The target is a gamma-glutamylcyclotransferase family protein from Oceanospirillales: MEQLVFVYGSLRQGAHCHERMAGAHFLGFEQTPPIYAFYSLGLYPAAVEGGNQRLLGEIYRVNPLQLELLDQFERYPDLYQRSRIPSRYGHSWIYTMPRPPADGRLLGHGDWLLEI

The starting binder is a nanobody: QVQLQESGGGLVQAGGSLRLSCAASGTISSFDIMGWYRQAPGKERELVASILGEELITYADSVKGRFTISRDNAKNTVYLQMNSLKPEDTAVYYCAVLSFSRPGGTRVTKYWGQGTQVTVSS

In silico complex, binder last:
């Protein structure tokens, strides 16, 4: 069963881990609802529920193996959790941290490419 | 290669408005992000606003509700309408284009304009 994943950080086109999305089907760009706090950890960001930011990102269709590999990359469920968000392409997974990262710098906007 | 030319800066009293323009030469794709950054004396350059395509817009929290970004694709031009200006908006405003080095690549090339000064007096 194929599912949708929203990527907003290092997996995006133009970001340094994007090759991990190879083989996944890009559907388009999207913004989340305005419910996140968005942090920089230097080499990658973290979204945490409970803020007011819309995150800009990309929607991909993935098969079960691709989703498992993304879970491993995100160290789900130990480091990141995942939840569903609405999108113009359907409901999509998003990876978020359960709490604000201790060493994170809070961003005043929601687009990781503007920081790198 | 992209070249950017800003215009529209100047001196304005607090509460006033200005409209910045940035014309791009060269090829801009639909995946390229166009936007505005600003830098005040003694501070780091910060995002003001960006637009991807025609409708995916990001604003910095400090300007939401006061500034509006828009894009005219026929003219390869991005605009920043700045309303309700405050002295803390005083900065050099830079136009930027963030472009992929190749489709599906892992790097972004940032192109910058020369900057245009905005000064808001109290």
């Amino acid at each position: 069963m194929e599912q949708l994943v929203f990527v907003y950080g290092s997996l995006r086109q133009g970001a340094h881990c994007h090759e991990r999305m190879a083989g996944a089907h890009f559907l388009g760009f999207e913004q989340t609802p305005p419910i996140y706090a968005f942090y920089s950890l230097g080499l990658y960001p973290a979204a945490v529920e409970g803020g007011n930011q819309r995150l800009l990102g990309e929607i991909y269709r993935v098969n079960p193996l691709q989703l498992e590999l993304l879970d491993q990359f995100e160290r789900y469920p130990d480091l990141y959790q995942r939840s569903r968000i609405p999108s113009r392409y359907g409901h999509s997974w998003i990876y978020t941290m359960p709490r604000p990262p201790a060493d994170g710098r809070l961003l005043g906007h929601g687009d990781w490419l503007l920081e790198i | 290669q992209v070249q950017l030319q800003e215009s529209g800066g100047g001196l304005v009293q607090a509460g006033g408005s200005l409209r910045l323009s940035c014309a791009a030469s060269g090829t801009i794709s639909s995946f390229d992000i166009m936007g505005w950054y600003r830098q005040a004396p003694g501070k780091e350059r910060e995002l003001v606003a960006s637009i991807l395509g025609e409708e995916l817009i990001t604003y910095a929290d400090s300007v939401k509700g006061r500034f509006t970004i828009s894009r005219d694709n026929a003219k390869n031009t991005v605009y920043l309408q700045m309303n309700s200006l405050k002295p803390e908006d005083t900065a050099v405003y830079y136009c930027a284009v963030l472009s992929f080095s190749r489709p599906g690549g892992t790097r972004v090339t940032k192109y910058w304009g020369q900057g245009t000064q905005v000064t808001v007096s109290s």

Residues are numbered sequentially along each chain, without an antibody numbering scheme. The nanobody's CDR2 lies against target strands bearing Phe29, Gln31 and Leu56. Its framework meets target His109 and the helical Leu114, while CDR3 reaches the loop at target Gln13 and Gly14.

All structures and outcomes here are computed predictions, not measurements. Each variant is compared with the template, the best design so far.

## Variant 1: L56Y and T106V

With L56Y in CDR2 and T106V in CDR3, the variant scores below the template. Binder Tyr56 keeps leucine's packing on target Phe29, Gln31 and Leu56, touches Glu30, and hydrogen-bonds to Arg88 and the Phe29 backbone. Val106 packs on target Gln13 and His18, where threonine made little contact. These gains do not explain the decline, and neither replacement can be singled out.

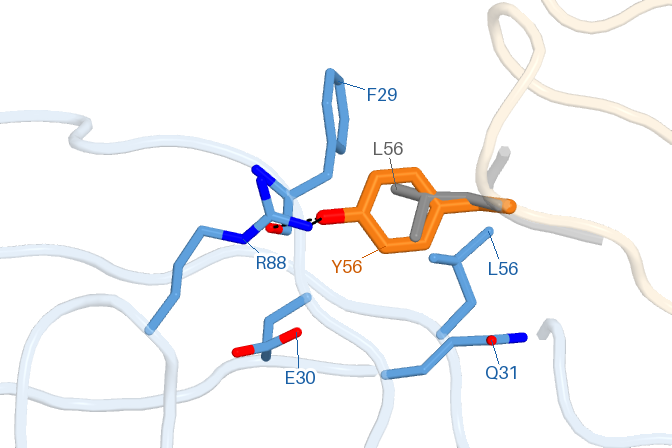
L56Y beside target Phe29, Gln31 and Arg88, with the old side chain gray, the new one orange and target residues blue. The close-ups each come from a single predicted structure, whose polar contacts are dashed; the discussion ignores those that don't recur across predictions.

## Variant 2: I33L

I33L in CDR1 is expected to enhance affinity. Isoleucine only grazes target Leu114, whereas leucine packs against it, probably because branching farther from the backbone suits this hydrophobic surface. Some contacts lapse, including those of binder Phe31 with target Phe29 and binder Glu55 with target Arg88. Leu33 joins the template.

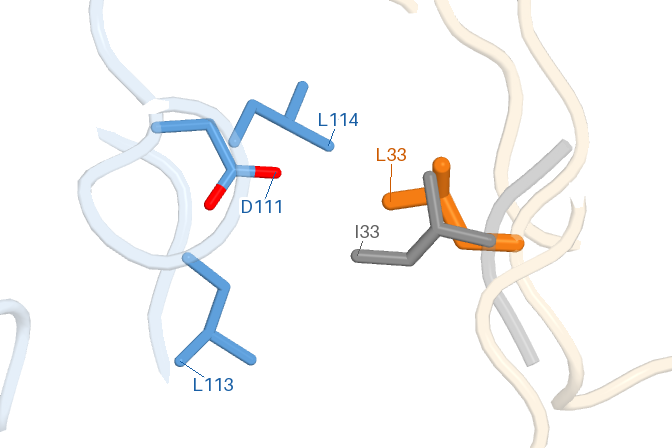
I33L beside target Asp111, Leu113 and Leu114.

## Variant 3: L52F and L56R

Combining L52F and L56R in CDR2 sends computed binding sharply down. Both leucines pack on target Phe29 in the template, but the variant has no reliable docked structure. Added bulk or charge could be responsible.

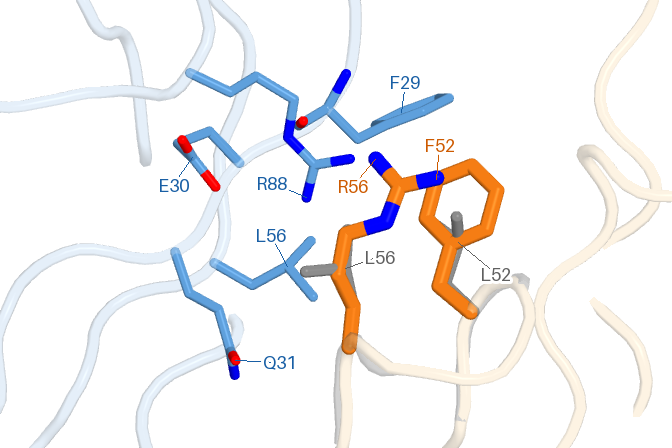
L52F and L56R overlaid on the template's pose near target Phe29, Gln31 and Arg88.

## Variant 4: L52R

L52R scores far below the template. The prediction no longer places the binder with confidence. A long, positive side chain may be a poor substitute for leucine against target Phe29, especially with target Arg12 nearby.

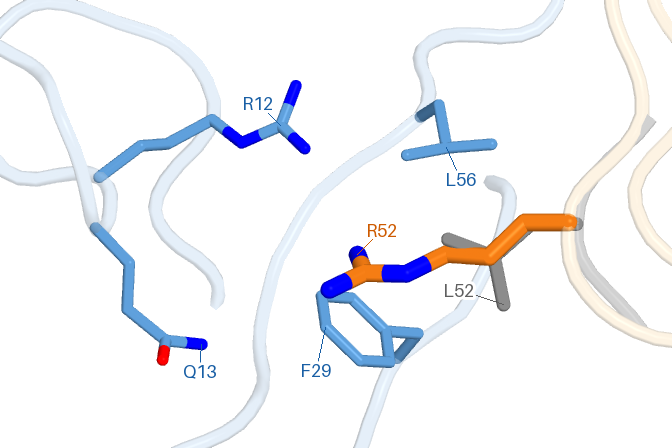
L52R overlaid on the template's pose near target Arg12 and Phe29.

## Variant 5: L52Q

L52Q comes out ahead in the prediction. Glutamine packs on target Phe29 as leucine did, binder Phe31 returns to that ring, and binder Thr106 gains a backbone hydrogen bond to target Gly14. A neutral amide may suit this partly polar neighborhood. Gln52 is carried forward.

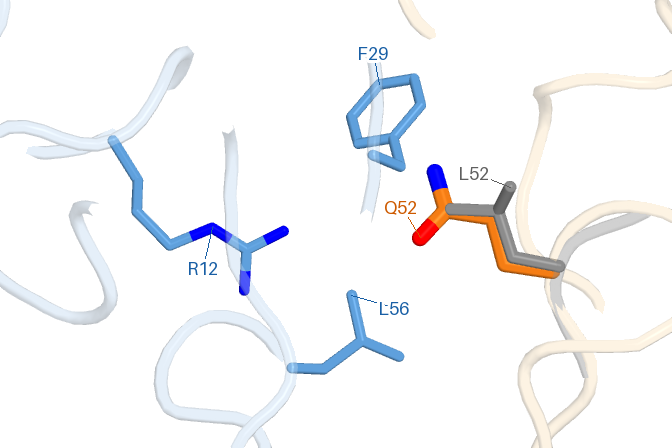
L52Q beside target Arg12, Phe29 and Leu56.

## Variant 6: F31V

Computed binding goes down with F31V in CDR1. Valine still touches target Phe29, but presumably offers less surface than an aromatic ring. The backbone bond between binder Thr106 and target Gly14 also disappears.

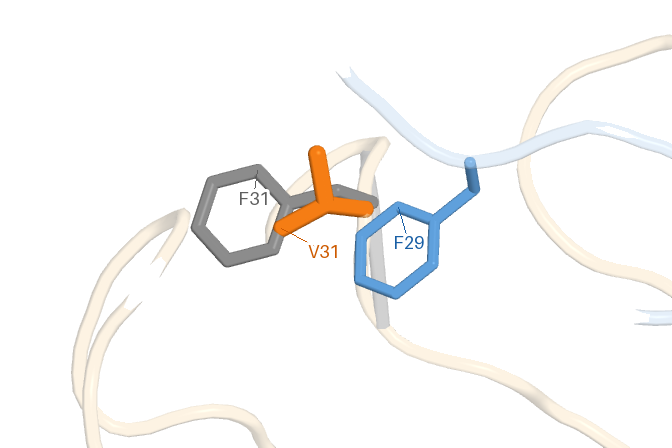
F31V beside target Phe29.

## Variant 7: E55D and T106S

Together, E55D in CDR2 and T106S in CDR3 score above the template. Glu55 only brushes target Gln31, while the shorter Asp55 forms a salt bridge with target Arg88. Binder Leu56 also regains target Gln31. Ser106 gives up threonine's backbone bond to target Gly14 and its packing on His18. The salt bridge is a plausible source of the gain, but neither replacement is tested alone. Both enter the template.

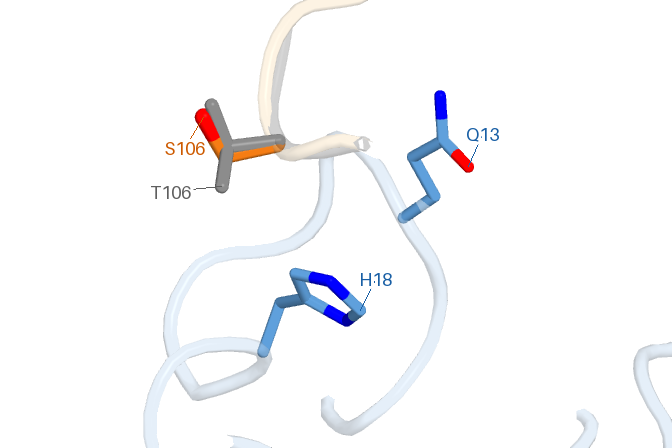
T106S beside target Gln13 and His18.

## Variant 8: I57N

I57N in CDR2 is expected to reduce affinity. Either residue hydrogen-bonds to target Gln31 through its backbone, but with asparagine the neighboring binder Leu56 stops packing on Gln31. The effect may therefore be indirect, through the local shape of CDR2.

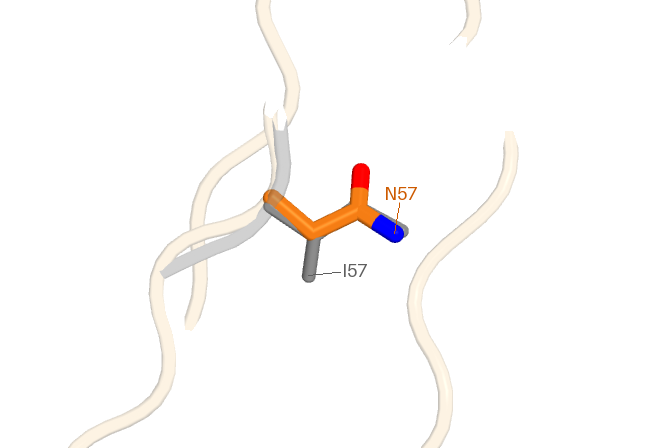
I57N, with no target residue close enough to be drawn.

## Variant 9: L56P

L56P falls far behind in the prediction, and the binder's placement becomes uncertain. The template's leucine spans target Phe29, Glu30, Gln31 and Leu56. Proline has less reach and constrains the backbone, which could disturb the adjacent hydrogen bond from binder Ile57.

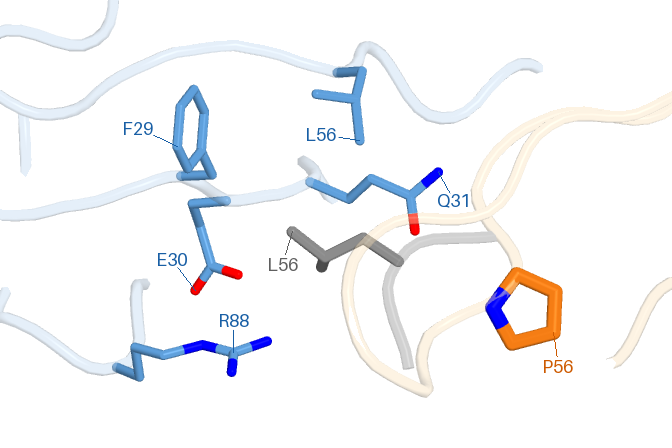
L56P overlaid on the template's pose near target Phe29, Glu30, Gln31 and Leu56.

## Variant 10: S50R

S50R in CDR2 is expected to reduce affinity greatly. Serine sits just at the edge of target Leu114, while arginine extends to target Leu56 and hydrogen-bonds to the target Arg54 backbone. Binder Leu33 loses its packing on target Leu114, Tyr37 its bond to that residue's backbone, and Thr58 its contact with target His109. The large side chain appears to pry this region apart.

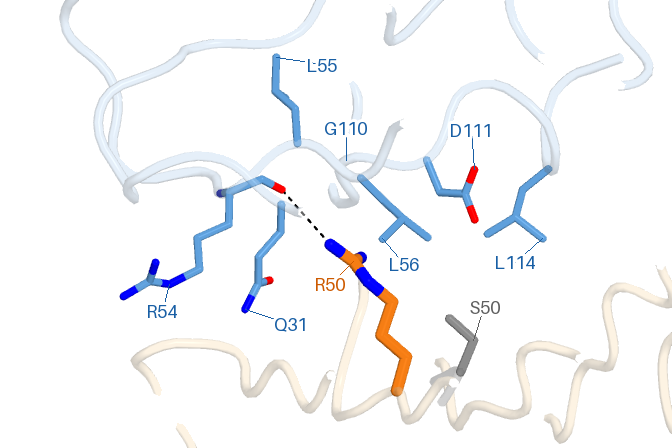
S50R among target Arg54, Leu56, Asp111 and Leu114.

## Variant 11: F100P

With F100P in CDR3, computed binding drops steeply and no dependable complex emerges. Phenylalanine bridges target Gln13, Phe29 and Leu113, linking three parts of the site. Proline probably cannot cover that span and may also reshape the loop.

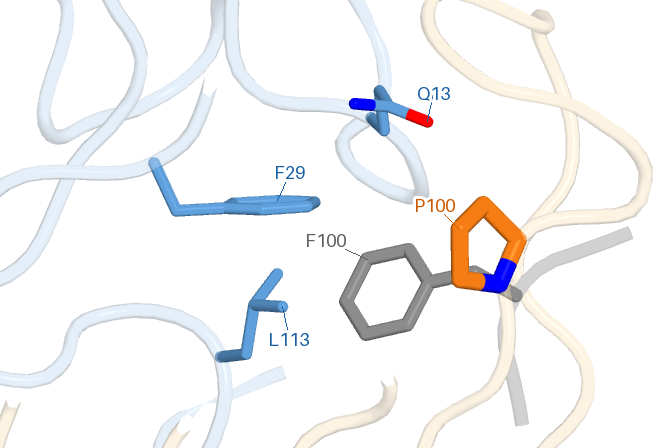
F100P beside target Gln13, Phe29 and Leu113.

## Variant 12: L56T and I57T

The pair L56T and I57T scores far below the template. The docking is too uncertain to tell what becomes of leucine's packing around target Phe29 or the backbone bond from binder position 57 to target Gln31. Lost hydrophobic surface at either position could contribute.

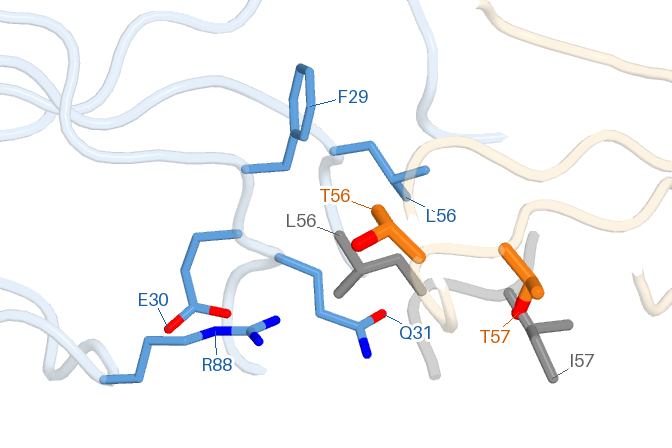
L56T and I57T near target Phe29, Glu30 and Gln31.

## Variant 13: L56F

L56F also lowers computed binding greatly, leaving the binding mode unresolved. Phenylalanine is hydrophobic, so the target strands seem to select for leucine's shape as well. Tyrosine stayed docked in variant 1, perhaps helped by its hydrogen bonds, although the rest of that binder differed too.

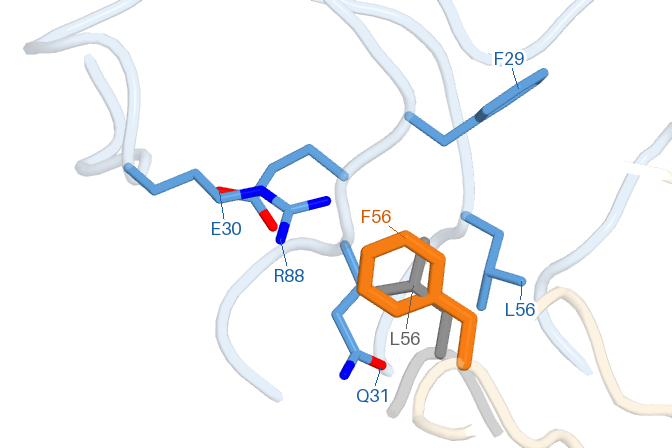
L56F beside target Phe29, Gln31, Leu56 and Arg88.

## Variant 14: L56S

L56S comes out far behind, again without a trustworthy predicted complex. Small, polar serine would probably leave bare much of the surface that leucine covers on target Phe29 and Leu56.

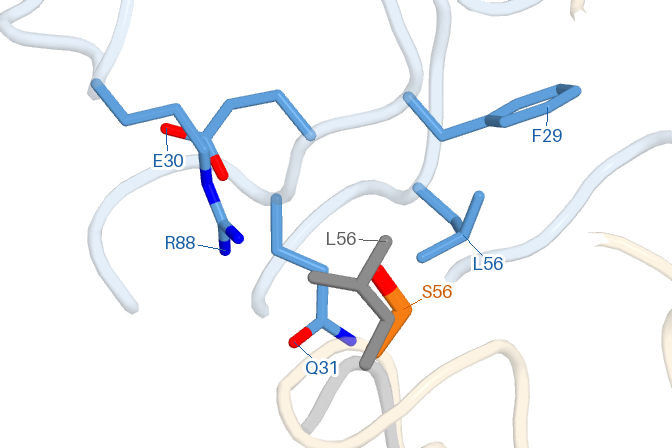
L56S overlaid on the template's pose near target Phe29, Gln31 and Leu56.

## Variant 15: T58V

A large fall in predicted affinity follows T58V in CDR2, which exchanges a hydroxyl for a methyl group. Valine keeps threonine's packing on target His109 and adds target Leu56, but binder Ile57 loses its backbone bond to target Gln31. The extra nonpolar contact may pull CDR2 out of alignment.

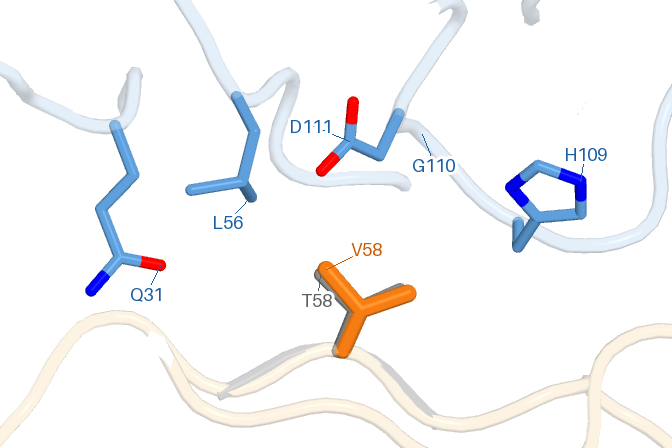
T58V beside target Gln31, Leu56 and His109.

## Variant 16: I57Y and P103W

I57Y in CDR2 with P103W in CDR3 scores about level with the template, which is retained. Tyr57 preserves the backbone bond to target Gln31. Trp103 merely skims target Phe26, on which proline packs. Binder Leu56 loses contact with target Leu56, and binder Gly104 its bond to target Gln13. The larger rings bring no net benefit, though opposing effects could be hidden.

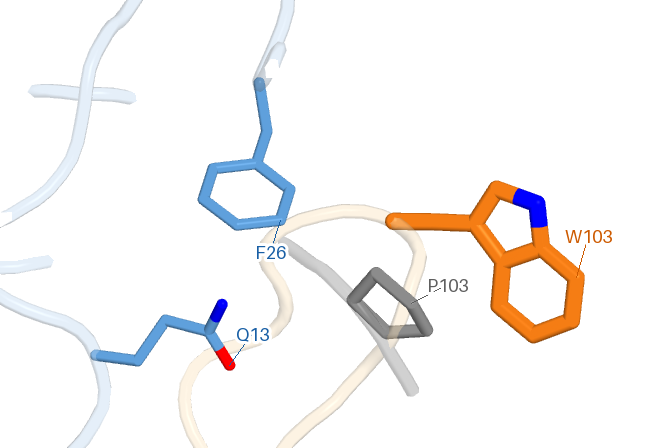
P103W beside target Gln13 and Phe26.

## Variant 17: Q52L

The reversion Q52L is expected to reduce affinity. Both side chains pack on target Phe29, so the contacts do not explain the difference. The result agrees with variant 5, showing that the preference for glutamine persists alongside Asp55 and Ser106.

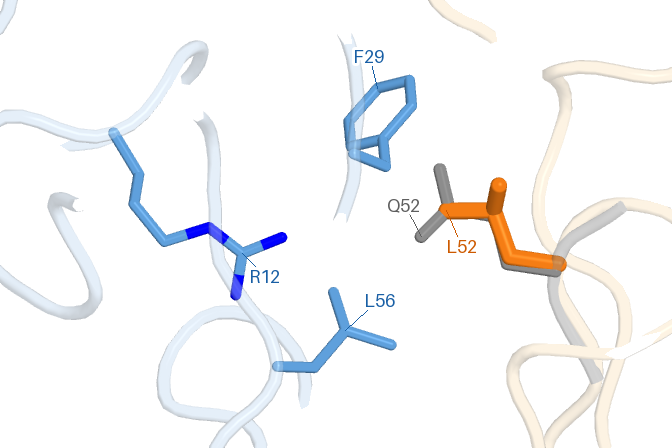
Q52L beside target Arg12, Phe29 and Leu56.

## Variant 18: L56E

Computed binding goes far down with L56E, and no convincing docked arrangement remains. Although target Arg88 is close, glutamate would put a negative charge where leucine packs on target Phe29, Leu56 and the acidic Glu30, a likely mismatch.

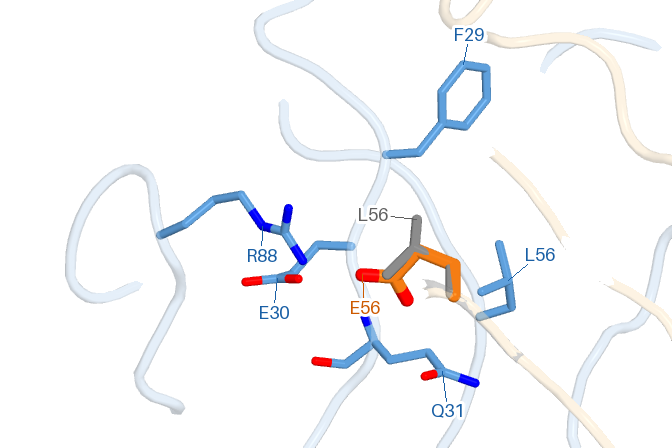
L56E overlaid on the template's pose near target Phe29, Glu30, Leu56 and Arg88.

## Variant 19: I57Q and G104R

I57Q in CDR2 and G104R in CDR3 together fall far behind in the prediction. Gln57 keeps the backbone bond to target Gln31. In place of glycine's backbone bond to target Gln13, Arg104 packs on Gln13, His18 and Phe26 and hydrogen-bonds to His18 and the backbones of Met21, Ala22 and Ala24. Meanwhile, binder Leu56, Leu98 and Pro103 lose their packing on target Gln31, Leu114 and Phe26, respectively. The new contacts may come at the expense of established ones, but either replacement could be the cause.

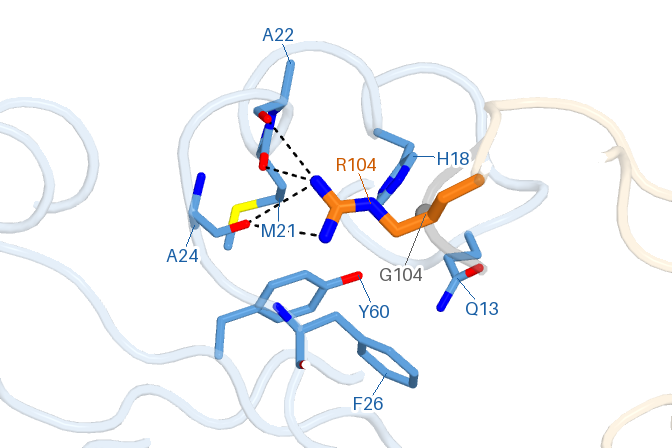
G104R near target Gln13, His18, Met21 and Phe26, with the old binder overlaid on the new pose.

## What the predictions favor

Variant 7 is the best design, carrying I33L, L52Q, E55D and T106S. It scores far above the starting nanobody and has a confidently predicted interface.

Its sequence is: QVQLQESGGGLVQAGGSLRLSCAASGTISSFDLMGWYRQAPGKERELVASIQGEDLITYADSVKGRFTISRDNAKNTVYLQMNSLKPEDTAVYYCAVLSFSRPGGSRVTKYWGQGTQVTVSS

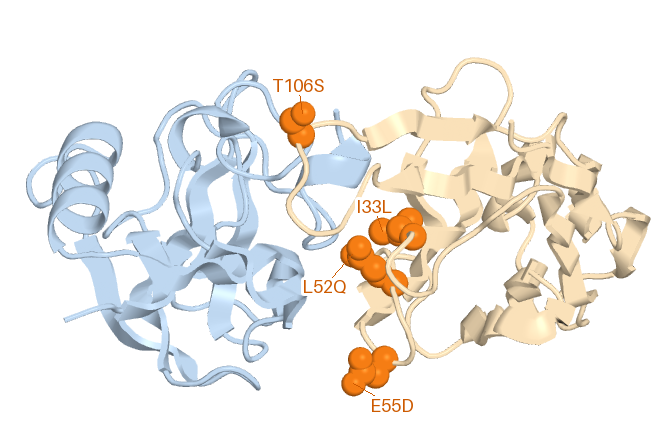
The final complex, with the target pale blue, the binder pale orange and side chains that differ from the start as orange spheres.

The predictions favor close packing around two hydrophobic centers on the target. At target Phe29, the binder does best with aromatic rings at positions 31 and 100, a neutral glutamine at 52 and leucine at 56, where every alternative tried comes out behind. At target Leu114, it does best with leucine at 33, alongside Tyr37, Leu47 and Leu98, and a small serine at 50.

Polar contacts border these centers. In the favored design, binder Asp55 pairs with target Arg88, and the backbone at binder position 57 bonds to target Gln31, with threonine preferred to valine at 58. Binder Gly104 and Gly105 bond to target Gln13, while Asp61 holds target Gln53 and Gly108, and Lys110 the Ile116 backbone, although of these only Gly104 is varied.

The predictions argue against arginine at binder positions 50 and 52, proline at 56 and 100, and replacements that add contacts while displacing those already in place.